Mutating a minibinder against a Lentilactobacillus lipoyl-binding protein

The target is a lipoyl-binding domain-containing protein from Lentilactobacillus, or possibly one domain of it.

Target sequence: MADKADDSKYLWEEKTSEGHTRIGLNDLARGEIGQVTFAEFPEKMTELSAGDPMLSFEGAKAVTEIHSPMSGKVAKVNSDLIEHPELLNEDNRDKTWIVELF

Starting minibinder, 75 residues: SREEAVKRLKKIRRVFIRAVLAALPDTPEGEDFVVASAKELQEIIRETPDPAEALRAIERAMERIREGVRRIANQ

Predicted starting complex, target first:
Amino acid sequence: MADKADDSKYLWEEKTSEGHTRIGLNDLARGEIGQVTFAEFPEKMTELSAGDPMLSFEGAKAVTEIHSPMSGKVAKVNSDLIEHPELLNEDNRDKTWIVELF
Amino acid sequence: SREEAVKRLKKIRRVFIRAVLAALPDTPEGEDFVVASAKELQEIIRETPDPAEALRAIERAMERIREGVRRIANQ
């Protein structure tokens, strides 16, 4: 892989009270994918490097993969996205987050 | 294993939905059809415990979906 994906323009970042970095989809990403119908995390995602895939999803307008904007260890993922991928379409960071890194 | 079979079914669905998306016009009707098709296949996988039965149900649904794609694409 000669170049790593840079999806930072599609993502928001937020510090949590525990000092973790929470990362999620912004409005630009939602506009390009449309209504989300499926989401899946890579297997055994315990640590990410910048450019690593962190979520695959399907929408009405596209099927794509989103990549981490930074390196870090995975504290937790938003596992609700597996059963409720439509949460990614909401305008609410408590629902549209993907991963927390530390 | 059952988990491995479910993973294969999900891959079949993902590949098929990508093809459906590529075949449909970029219109509200096309977008609605992609969403409905994806949800139908996901529901079959979720609600059919036996992977062999799920596969047969998915194959039948995919045939109906292909017919719908042709109808919409010919408008």

The site on the target combines strand residues Thr37, Phe38, Glu40, Ser56, Glu58, Gly59 and Val63 with loop residues Gln35, Glu43, Ala60, Lys61 and Ala62. The binder meets it with helices 1 and 2. All structures and effects on binding here are computed rather than measured. Each step mutates the baseline, meaning the best design so far, and is compared with it.

Step 1 is mutant R13W; predicted binding is diminished. Arg13, on binder helix 1, rests against target Phe38 and forms a salt bridge with target Glu58. Tryptophan cannot supply that charge pairing, which may be why the variant has no reliable placement on the target.

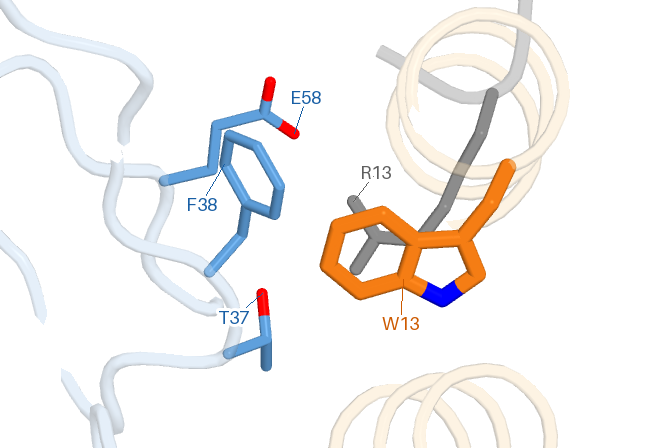
R13W, with the old side chain gray, the new one orange, and target Thr37, Phe38 and Glu58 blue. These views use one predicted model apiece and draw its polar contacts as dashes; the text goes by what most predictions agree on, which may be fewer bonds.

The takeaway for step 2, K7A: computed binding holds about steady. Alanine removes a salt bridge from helix 1 to target Glu43 and makes no lasting contact of its own, so that bridge appears dispensable. The baseline keeps Lys7.

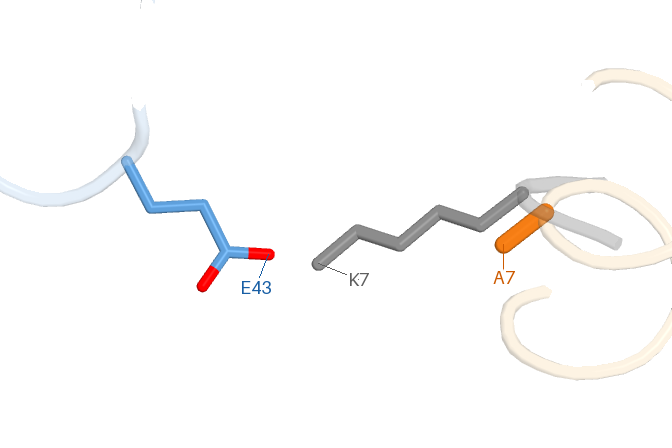
K7A beside target Glu43.

Step 3 evaluates A38R, which is predicted to hurt binding. Ala38, on binder helix 2, lies against target Thr37, whereas the arginine variant finds no dependable pose. A long, positive side chain may be hard to accommodate so close to the strand.

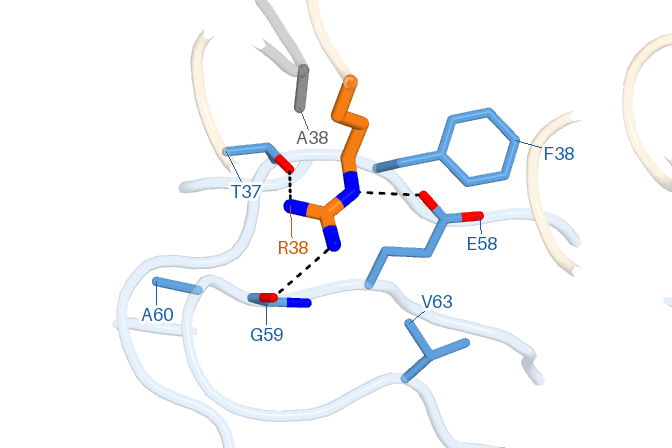
A38R with target Thr37, Phe38, Glu58 and Gly59.

In step 4, the R13K+L21E variant, modelled recognition of the target is poorer than in the baseline, and the pose becomes uncertain. Lysine keeps the charge of binder Arg13 but lacks its flat guanidinium group, while glutamate puts a charge where binder Leu21 leans on target Lys61 and Ala62. Either mutation could be responsible.

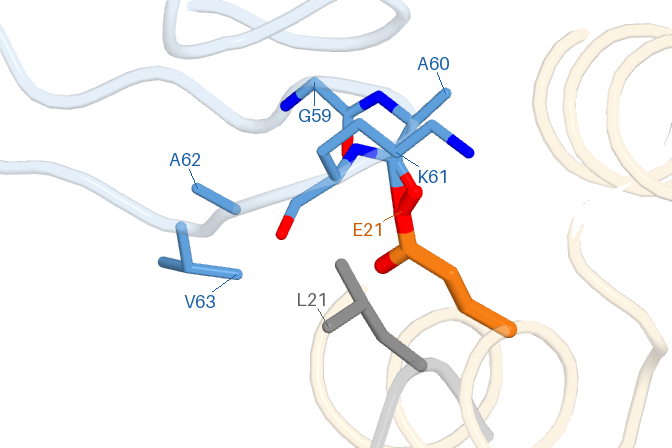
L21E beside the target stretch from Gly59 to Val63.

Step 5 is mutant E29R; predicted binding is roughly preserved. Neither side chain at this helix 2 position keeps in touch with the target, which probably explains why a charge reversal matters so little. The starting design remains the baseline.

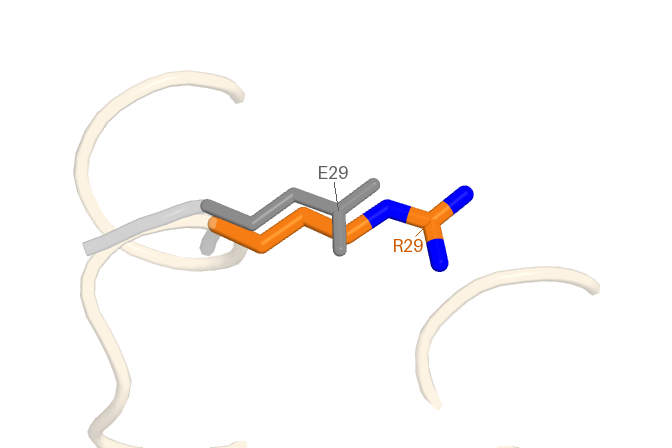
E29R, with no target residue near enough to draw.

For step 6, R14Q, the takeaway is that computed binding improves. Binder Arg14 forms a salt bridge with target Glu40; glutamine gives that up and only grazes target Ser56, Glu58 and Val63. These light contacts do not readily explain the gain, though a shorter, neutral side chain may fit the strand surface more easily. R14Q joins the baseline.

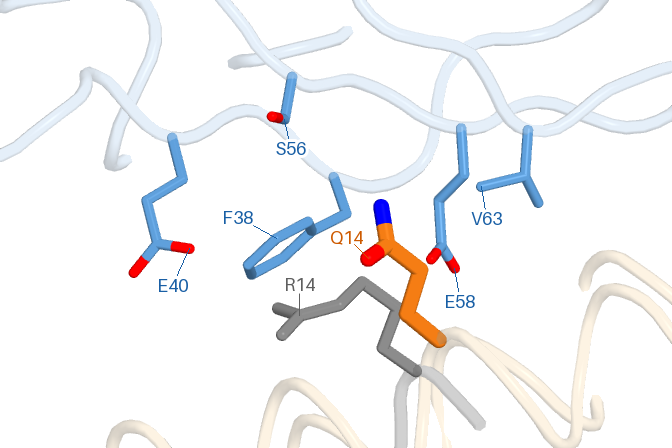
R14Q among target Glu40, Ser56, Glu58 and Val63.

Step 7 evaluates E3Q+L21Y, which greatly hurts predicted binding. Neutralizing binder Glu3 should relieve repulsion from nearby target Glu43, yet the complex cannot be modelled with confidence. Suspicion falls on the bulky tyrosine replacing leucine against target Lys61 and Ala62, although the mutations are not tested separately.

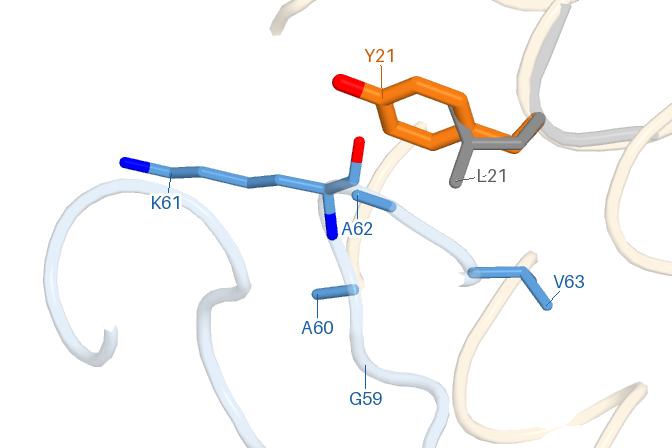
L21Y laid onto the earlier design's pose, near target Lys61 and Ala62.

In step 8, the V34A variant, expected recognition is far poorer than in the baseline. Binder Val34 sits against target Ala60, and trimming it leaves no well-defined binding mode. Alanine is probably too short to maintain this small hydrophobic contact.

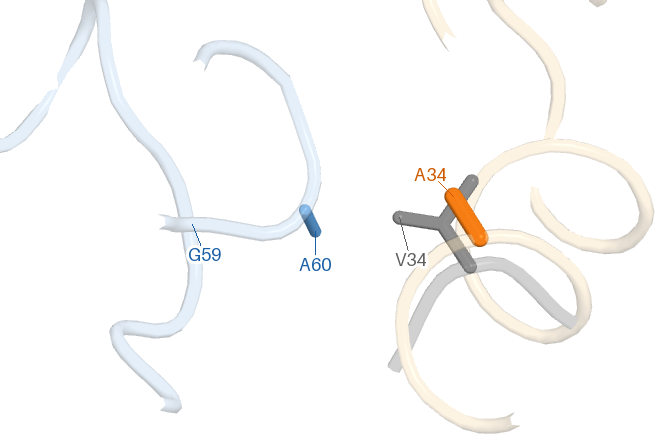
V34A next to target Gly59 and Ala60.

Step 9 is mutant R13Y+Q14K; modelled binding is sharply diminished, with no trustworthy pose. Tyrosine cannot reproduce the salt bridge from binder Arg13 to target Glu58, and lysine restores a positive charge where glutamine has outperformed arginine. Both may contribute.

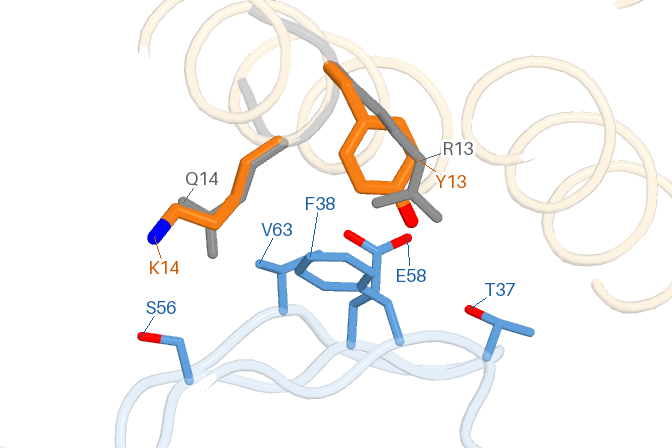
R13Y+Q14K overlaid on the earlier pose, with target Phe38, Ser56, Glu58 and Val63.

The takeaway for step 10, V35R: predicted binding deteriorates severely. Binder Val35 nestles among target Gln35, Thr37 and Ala60. Arginine is likely too long and polar for that space, and the binder's position is no longer clear.

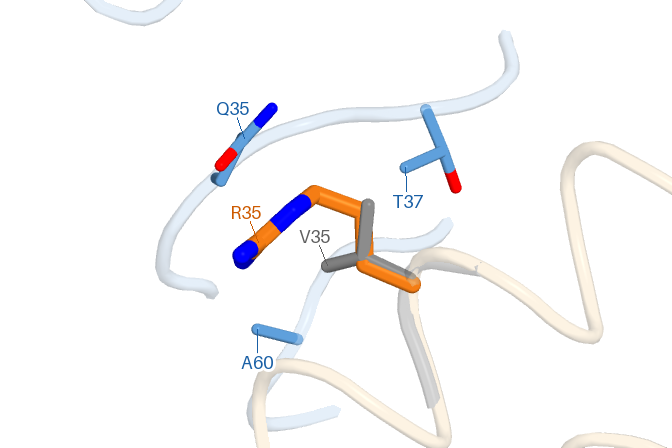
V35R superposed on the earlier pose, with target Gln35, Thr37 and Ala60.

Step 11 evaluates A19S+L21I, which greatly helps computed binding. Binder position 19 makes no persistent target contact before or after, and Ile21 meets target Lys61 and Ala62 as leucine does. Elsewhere, binder Ile17 now reaches target Val63 and binder Gln42 hydrogen-bonds to the backbone of target Thr37, while the salt bridge from binder Arg46 to target Glu83 disappears. Isoleucine's different branching may seat the helices better, but serine could also play a part. Both mutations enter the baseline.

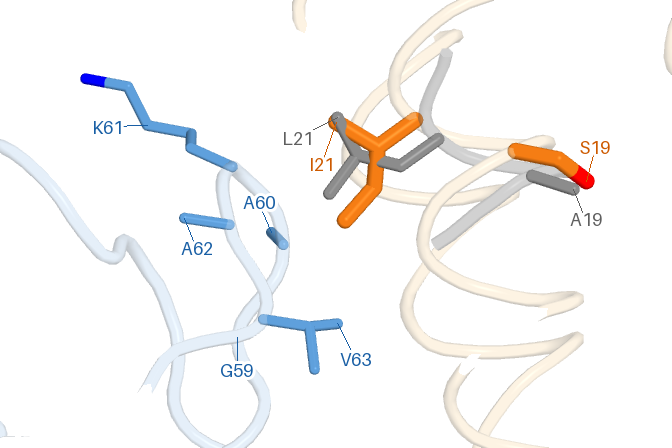
A19S+L21I with target residues Gly59 through Val63.

In step 12, the E31W variant, predicted recognition falls far below the baseline. Binder Glu31 lies along target Ala60 and Lys61, where its charge may complement the lysine, although no salt bridge is seen. Tryptophan yields no convincing pose, perhaps because its large ring crowds the loop.

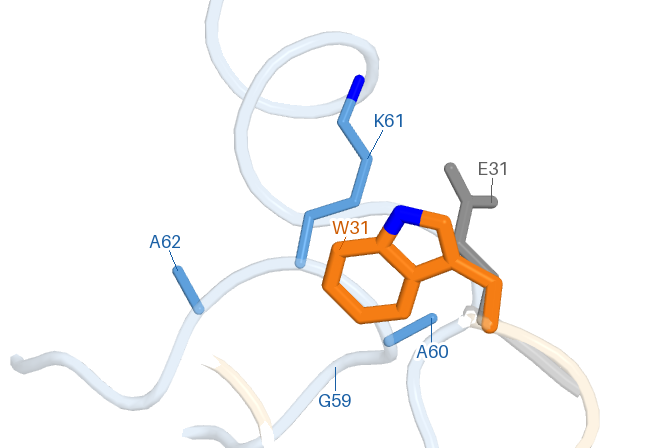
E31W laid onto the earlier pose, beside target Ala60 and Lys61.

Step 13 is mutant I21V+E31G; computed binding is greatly diminished. Binder Val21 still touches target Lys61 but misses Ala62, and binder Gly31 hardly reaches target Ala60. Binder Gln14 also loses target Val63, and binder Gln42 loses its backbone hydrogen bond to target Thr37. Shrinking both side chains seems to loosen the hold on the loop, and glycine may also destabilize helix 2.

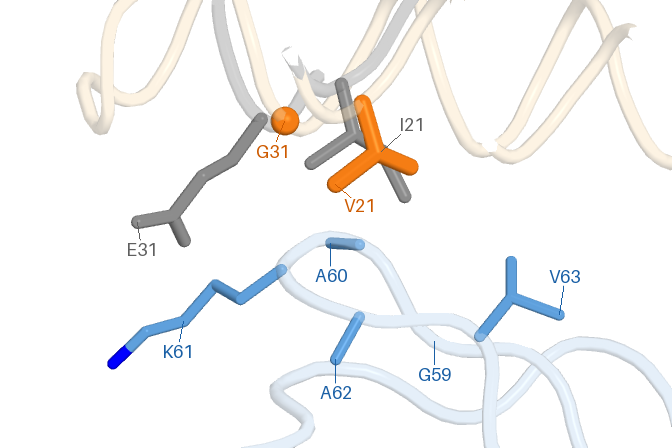
I21V+E31G around target Ala60, Lys61 and Ala62.

For step 14, K39S, the takeaway is a steep deterioration in predicted binding. Binder Lys39 rests on target Thr37, while serine makes no stable contact. Binder Gln42 loses both its hydrogen bond to the Thr37 backbone and its contact with target Phe38, and binder Ile17 shifts from target Val63 to Glu58. Lysine's long aliphatic stem may help position helix 2.

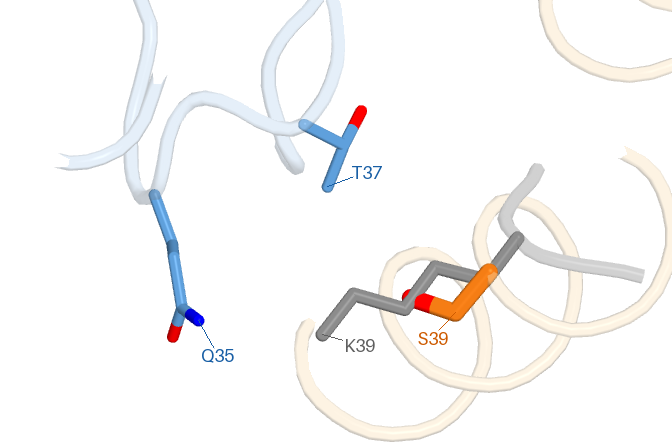
K39S near target Gln35 and Thr37.

Step 15 evaluates K10R, which hurts modelled binding. Arginine keeps the salt bridge that binder Lys10 makes with target Glu40 and adds contact with target Phe38. Meanwhile, binder Ile17 moves from target Val63 to Glu58, and binder Ala38 replaces Lys39 against target Thr37. That rearrangement may cost more than the added contact provides.

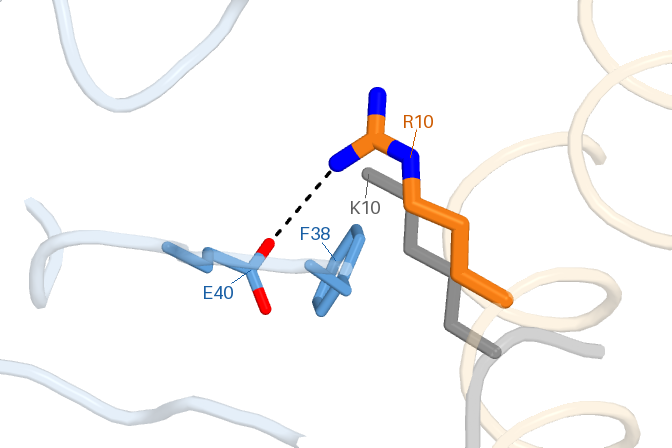
K10R with target Phe38 and Glu40.

In step 16, the I21K+I58M variant, expected recognition is much poorer than in the baseline, and no clear pose emerges. Binder Ile58, on helix 3, has no regular contact with the target. Placing a positive charge at binder position 21, against target Lys61, is the likelier cause, though methionine could disturb the binder's own fold.

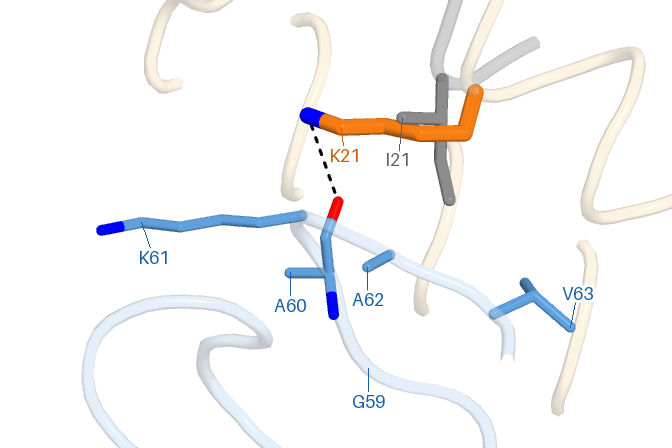
I21K facing target Ala60, Lys61 and Ala62.

Step 17 is mutant A38E; predicted binding is strongly enhanced. In the baseline, binder Ala38 only brushes target Thr37. Glutamate hydrogen-bonds to Thr37 and to the backbone of target Gly59, and lies against target Glu58 and Gly59. Binder Gln14 gains a hydrogen bond to Glu58, binder Arg13 shifts its packing from target Phe38 to Glu58, and binder Gln42 trades its bond to the Thr37 backbone for packing on that residue. This polar network apparently outweighs the repulsion between the two glutamates. The ability to accept hydrogen bonds may be what separates glutamate from the arginine of step 3. A38E is carried forward.

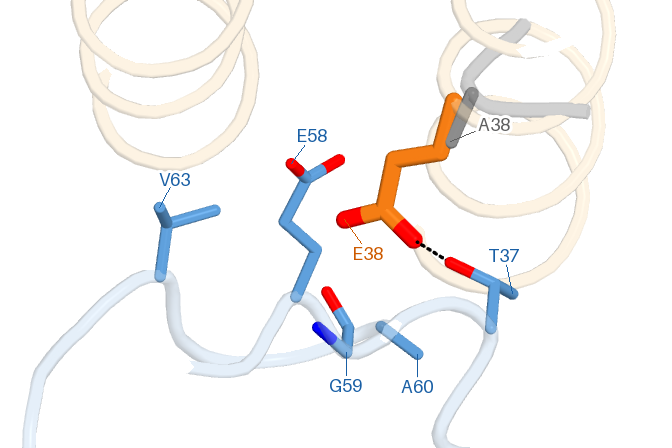
A38E among target Thr37, Glu58 and Gly59.

The takeaway for step 18, Q42E: computed binding deteriorates drastically, and the pose is unresolved. Binder Gln42 hydrogen-bonds to target Thr37 and Glu58 and sits against Thr37 and Phe38. Glutamate has nearly the same shape, but it lacks the amide's hydrogen-bond donor and brings another negative charge toward Glu58, a plausible reason for the loss.

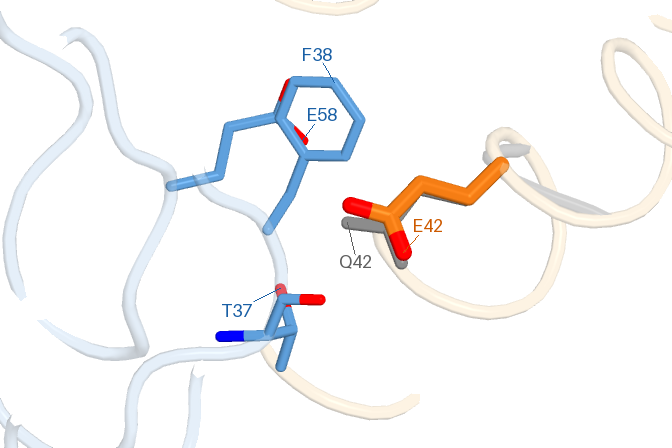
Q42E overlaid on the earlier pose, with target Thr37, Phe38 and Glu58.

The best design is that of step 17, carrying R14Q+A19S+L21I+A38E. It is predicted to bind far better than the start, and its interface is modelled with confidence.

Final sequence: SREEAVKRLKKIRQVFIRSVIAALPDTPEGEDFVVASEKELQEIIRETPDPAEALRAIERAMERIREGVRRIANQ

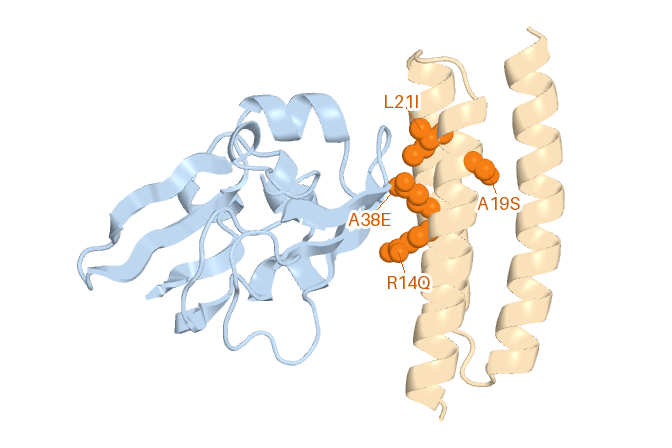
The whole final complex, with the target pale blue, the binder pale orange, and side chains that differ from the start as orange spheres.

Around the target loop from Ala60 to Ala62, the predictions favor compact, branched hydrophobic side chains on the binder, namely Ile21, Val34 and Val35, with Glu31 alongside. Alanine at 34, arginine at 35 and tryptophan at 31 are each strongly disfavored. Charged, aromatic or smaller residues at 21 also fare poorly, though every test there includes a second mutation.

Over the strands, the predictions favor hydrogen-bonding partners for target Thr37, Glu58 and Gly59: neutral amides at binder positions 14 and 42, and glutamate at 38. Binder Arg13 and Lys10 pair with target Glu58 and Glu40 respectively, binder Lys39 supports target Thr37, and binder Ile17 and Arg18, neither of them varied, cover target Val63. Binder choices to avoid are aromatics at 13, arginine at 10 or 38, serine at 39 and glutamate at 42. Although the site is acidic, the predictions favor close fit and matched hydrogen bonds over simply adding positive charge.